Biochemist: Which surface does this nanobody cover on its target, small ribosomal subunit protein eS24 from Halorubrum lacusprofundi?

The target sequence is MDVDIISEEENPMLHRTDIRFETTHEEATPSRLSVRDSLAAKLDKASEEVVVHELDTKFGMRKTIGYAKVYDTAEDALDVEQEYMLERNKIGGEVEADAEEA

The starting nanobody is EVQLLESGGGEVQPGGSLRLSCAASGFTFRSYYMSWYRQAPGKQREWVSIILLRGRTEYAESVKGRFTISRDNAKNTLYLQMSSLRAEDTAVYYCARNSEDLTDITSERYVEYWGQGTLVTVKP

Folding the sequences together gives this model.
């Protein structure tokens, strides 16, 4: 899977960079997490700092256009992203350690 | 139907304090960024403050240190505690629900719903 950055737009107040990108793939539409991990590797970021929001694959084309928000830290992502989006990107998981204290 | 109902406006002396409230209904309150805007007579509406989903807050420079935004998700209520009020704080204050895809926290183009506004007057 090849990932090409189309545009980057910095958002200092939200501690993130908004990225439009394109993937070229030879099989079916790639998974959200596969795209996130590939994008994070390309950007030299931790997976928990990258939140993939949109993936749009044209039927019959081997391309997916994506939109992601890349945060300075995982905590910045937790401040901004809705719970369902964090879950889709497996960021900030449940605090199971506290629940297991008993 | 989304509703935002402000209250708590009124007249106050310089240096005084007021607390504004915004009762929200018709949506899952905890899932939205919420903000305050204000519009002084003859001026454009301007951003005052925003509170993010998990409690992080940001303020316009002109109110930083004097105003505190907060929310009570159990009561579906947004607050603005105003202190050290000045004549330039005289304005209609609006409760606002931001869009989920918020890019510019200071721009009203990312406000989906507005309250009716509540007037704050700081008397000379």

Structural biologist: It covers a patch of short helices, neighboring strands and a loop, where hydrophobic and charged side chains mix. The structures are computed, so every effect on binding is a prediction rather than a measurement. Numbering runs sequentially along each chain, without an antibody scheme.

Biochemist: The first step is T103->D, in the binder's CDR3. What happens?

Structural biologist: It is predicted to be neutral, so threonine stays. Both residues make a backbone hydrogen bond to target N11. Aspartate adds a salt bridge with target R16 but sits near target D18, and binder D101 loses its bridge to target K69. The gains and costs may cancel.

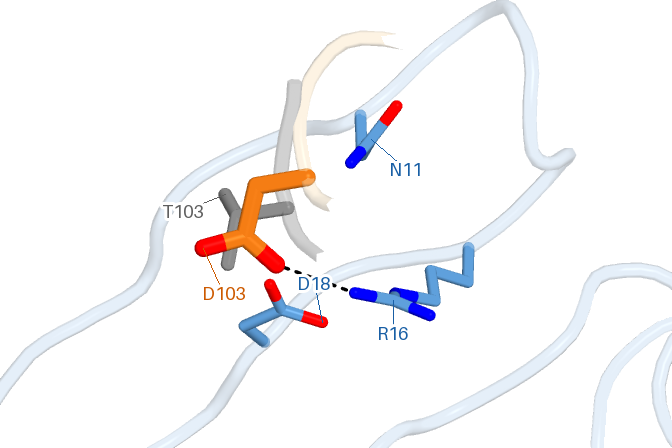
T103->D is shown with the old side chain gray, the new one orange, and target N11, R16 and D18 blue. Here and below, any dashes link polar atoms that lie close in one sampled model; the text goes by what most predictions agree on, which may be fewer bonds.

Biochemist: What about E100->Q, in the same loop?

Structural biologist: This too is predicted to be neutral, and is not kept. Glutamine rests against target Q82 as glutamate does, and adds a backbone hydrogen bond to it. Binder R54 also gains salt bridges with target E83 and E96, without an evident net advantage.

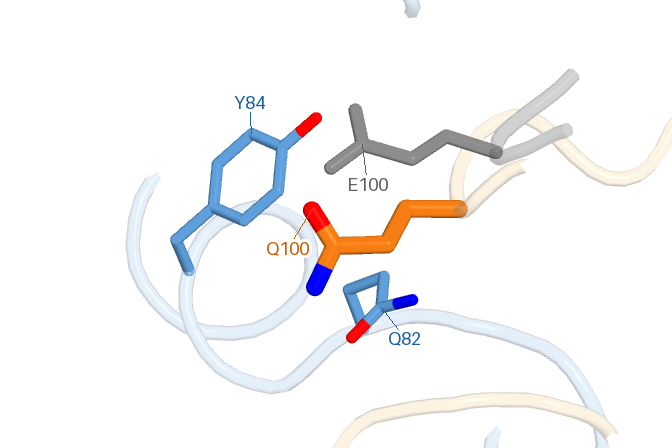
E100->Q appears beside target Q82 and Y84.

Biochemist: And T103->Y?

Structural biologist: Again the prediction is neutral, leaving the starting sequence as the best design so far. Tyrosine keeps the backbone bond to target N11 and lies against target D18 and Y67, while binder E100 loses contact with target Q82. There seems to be room for a ring, but little reward.

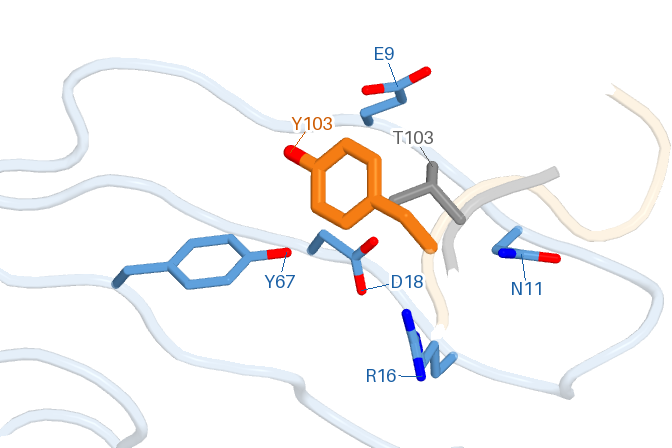
T103->Y is drawn with target E9, N11, R16, D18 and Y67.

Biochemist: How does L53->W, in CDR2, fare?

Structural biologist: It is predicted to be strongly deleterious. Leucine sits against target Q82, whereas with tryptophan the binder cannot be placed reliably. The large ring may not fit, though there are no trustworthy new contacts to confirm that. Leucine stays.

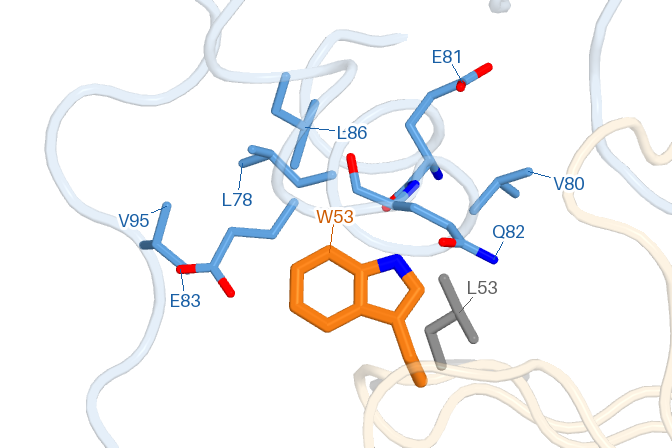
L53->W is shown among target residues including V80, E81, Q82 and E83.

Biochemist: What does L102->P do in CDR3?

Structural biologist: This mutation is predicted to be beneficial and gives the best design so far. Leucine makes a backbone hydrogen bond to target R16, while proline only grazes target L14 and R16. The contacts don't explain the gain. Proline restricts the backbone, so it may hold the loop in a suitable shape.

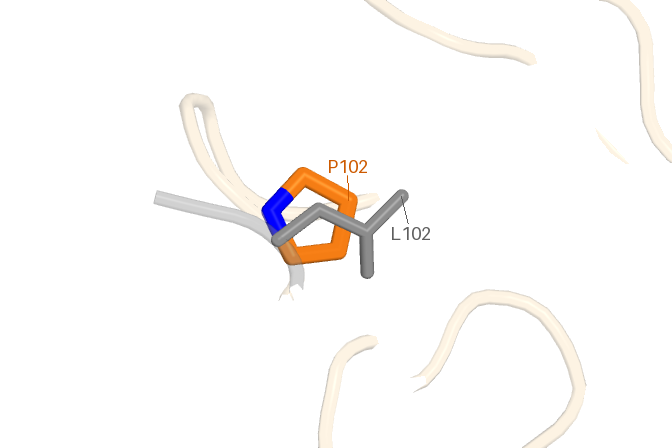
L102->P is seen in close-up, with no target residue near enough to be drawn.

Biochemist: With P102 in the binder, what comes of T103->D?

Structural biologist: Here it is predicted to be deleterious, and is dropped. Aspartate retains the backbone bond to target N11 and forms salt bridges with target R16 and K69, but again lies near target D18. Binder D101 also comes close to target E81. Repulsion may outweigh attraction in a stiffer loop, which would fit the same mutation being neutral earlier.

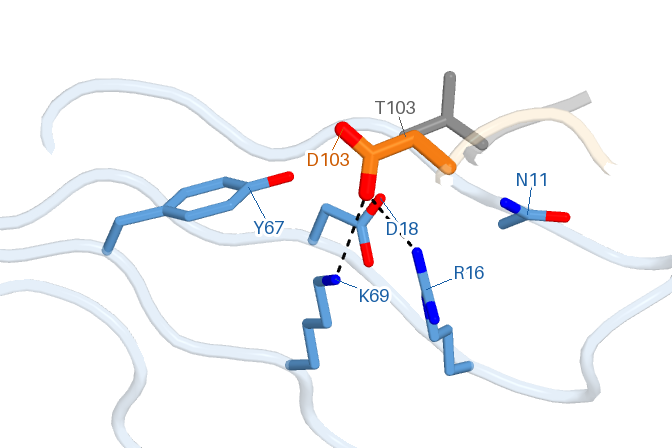
T103->D appears with target N11, R16, D18, Y67 and K69.

Biochemist: Back in CDR2, what about L53->S?

Structural biologist: The predicted effect is strongly deleterious, so leucine remains. Replacing the side chain that meets target Q82 again leaves no dependable binding arrangement. Since both a bulky ring and a small polar group fare badly, this site probably prefers a medium-sized hydrophobic residue.

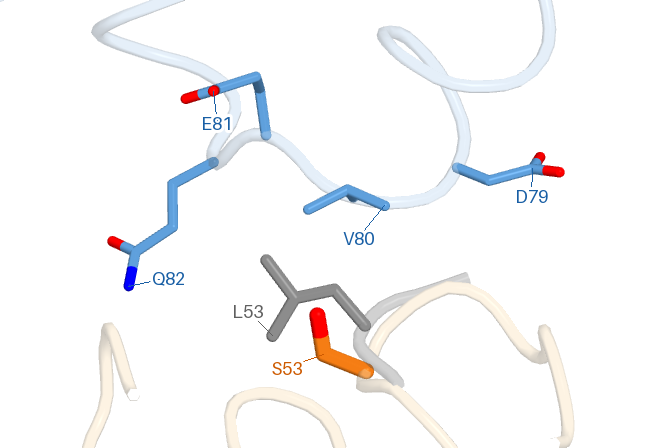
L53->S is drawn beside target D79, V80, E81 and Q82.

Biochemist: And Y33->F, in CDR1?

Structural biologist: That is predicted to be beneficial and is carried forward with P102. Tyrosine hydrogen-bonds to the backbone of target V80; phenylalanine, lacking the hydroxyl, rests against that valine. Binder L52 gains contact with target D79, and binder L53 forms a backbone-to-backbone hydrogen bond with it, although binder R54 loses its bonds to the target backbone. Removing the hydroxyl may let CDR2 settle differently.

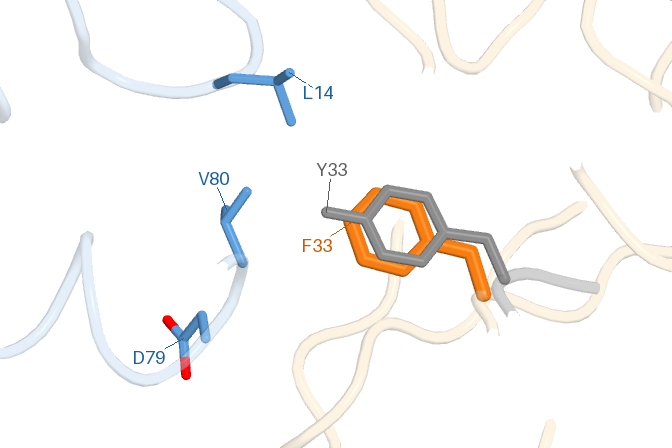
Y33->F is shown with target L14, D79 and V80.

Biochemist: How does D101->W turn out in CDR3?

Structural biologist: It is predicted to be deleterious. Aspartate forms a salt bridge with target K69, which tryptophan trades for contact with target H53, Q82, Y84 and M85. The charge pairing appears to be worth more than the added surface, and aspartate stays.

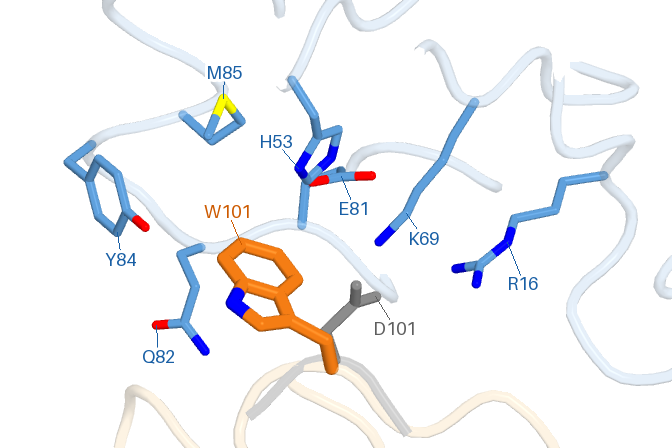
D101->W appears among target residues including H53, K69, Q82, Y84 and M85.

Biochemist: What follows from L52->D, in CDR2?

Structural biologist: This step is predicted to be strongly deleterious and is discarded. Leucine lies against target D79, but with aspartate the binder's placement becomes uncertain. Putting one carboxylate beside another is a plausible cause.

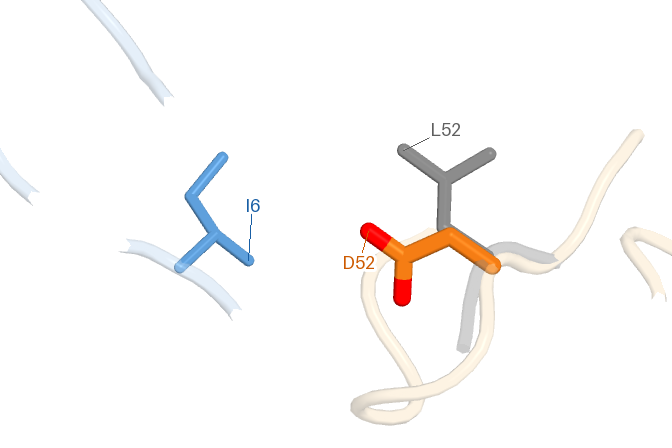
L52->D is shown near target I6, with the old binder superimposed on the new pose.

Biochemist: And R56->Y, in that same loop?

Structural biologist: The prediction is strongly deleterious here as well, so arginine is retained. It hydrogen-bonds to the backbone of target M13 and lies along target H15 and D79, while tyrosine hardly reaches any of them. A long, flexible, positive donor seems suited to a backbone carbonyl with an acidic residue nearby.

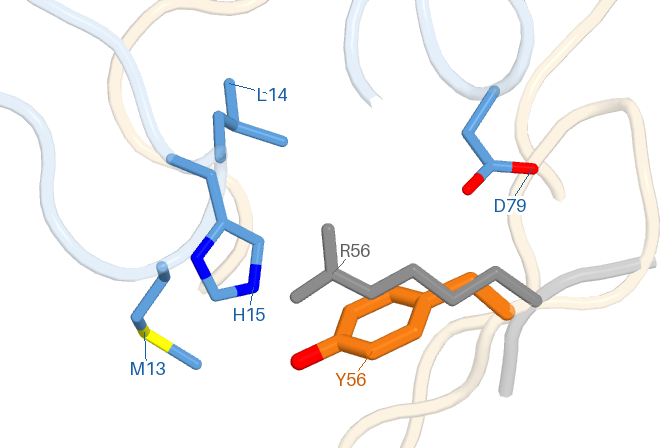
R56->Y is drawn with target M13, L14, H15 and D79.

Biochemist: What does L52->Y do?

Structural biologist: It is predicted to be strongly deleterious and is not kept. Tyrosine extends leucine's contact with target D79 to target L14 and V80. However, binder L53 loses its backbone bond to target D79, and binder R54 exchanges close packing for hydrogen bonds. The ring may displace CDR2. Together with the aspartate result, this suggests a need for leucine's size and nonpolar character.

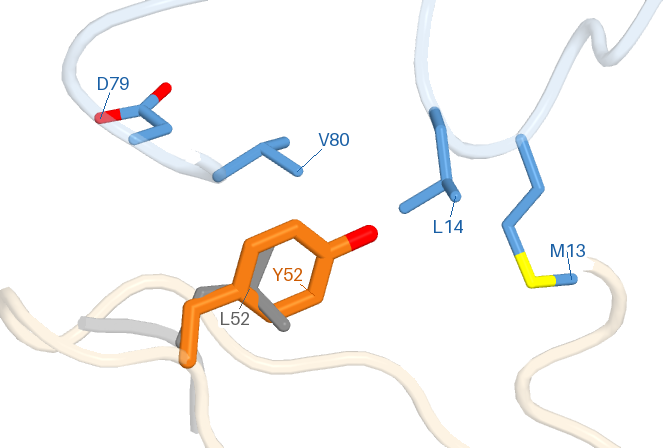
L52->Y appears beside target M13, L14, D79 and V80.

Biochemist: How about I105->W, in CDR3?

Structural biologist: Tryptophan is predicted to be beneficial here, and joins P102 and F33 in the best design so far. It meets target M13 and L14 just as isoleucine does, perhaps covering these hydrophobic side chains more fully. Binder F33 now reaches target L14, and binder R54 regains hydrogen bonds to the backbone of target L78 and E81. In exchange, binder T103 loses its bond to target N11, and binder T106 leaves target M13.

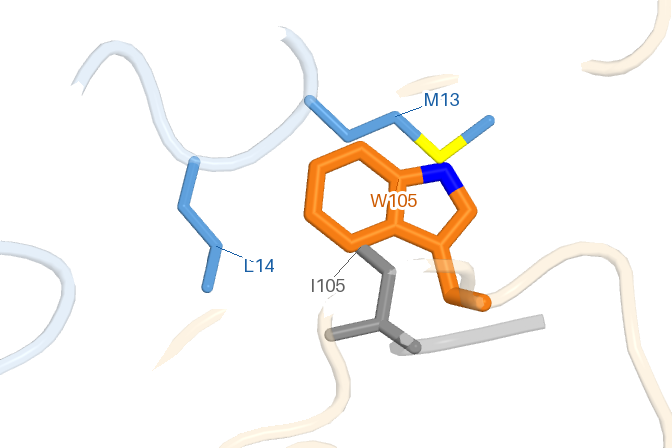
I105->W is shown with target M13 and L14.

Biochemist: And P102->N, also in CDR3?

Structural biologist: That mutation is predicted to be deleterious, so proline stays. Proline only brushes target L14, and asparagine does little more at target N11 and L14. Elsewhere, binder S31 loses its backbone bond to target Q82, and binder D101 its salt bridge with target R16. Proline's advantage over both leucine and asparagine is consistent with a role in shaping the loop.

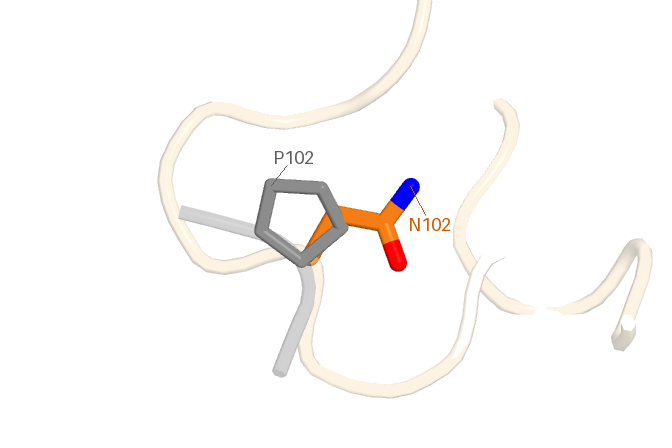
P102->N is seen in close-up, with no target residue within drawing range.

Biochemist: Which design is best overall?

Structural biologist: The one combining Y33->F, L102->P and I105->W. Together they are predicted to be strongly beneficial relative to the start, with moderate confidence in the modeled interface.

Its sequence is EVQLLESGGGEVQPGGSLRLSCAASGFTFRSYFMSWYRQAPGKQREWVSIILLRGRTEYAESVKGRFTISRDNAKNTLYLQMSSLRAEDTAVYYCARNSEDPTDWTSERYVEYWGQGTLVTVKP

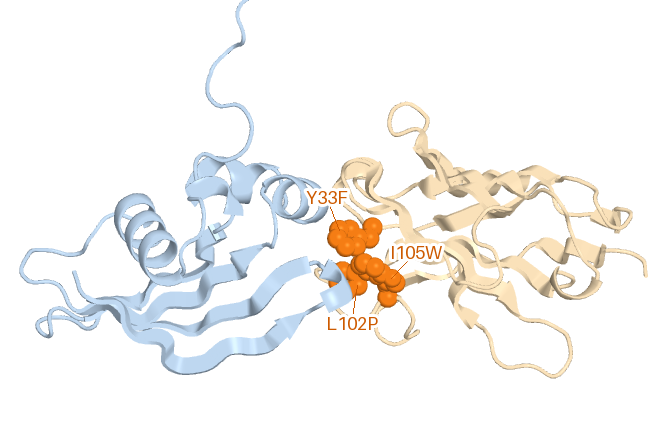
The whole final complex has the target in pale blue and the binder in pale orange, with side chains that differ from the start as orange spheres.

Biochemist: So what does this target want from a binder?

Structural biologist: The predictions favor hydrophobic rings over target M13, L14 and V80, supplied by binder W105 and F33. In CDR2 they favor leucines at 52 and 53, against target D79 and Q82, and arginine at 56, reaching target M13, H15 and D79. In CDR3 they favor aspartate at 101, paired with target R16 and K69, and proline at 102, probably for loop shape. Binder S31 and R54 contribute hydrogen bonds, though no mutation tests them.

The predictions argue against large rings at binder positions 52, 53, 56 and 101, small polar replacements for either leucine, and aspartate at 103 once proline precedes it. Extra contact alone is a poor guide: among these mutations, added bulk is favored only over target M13 and L14.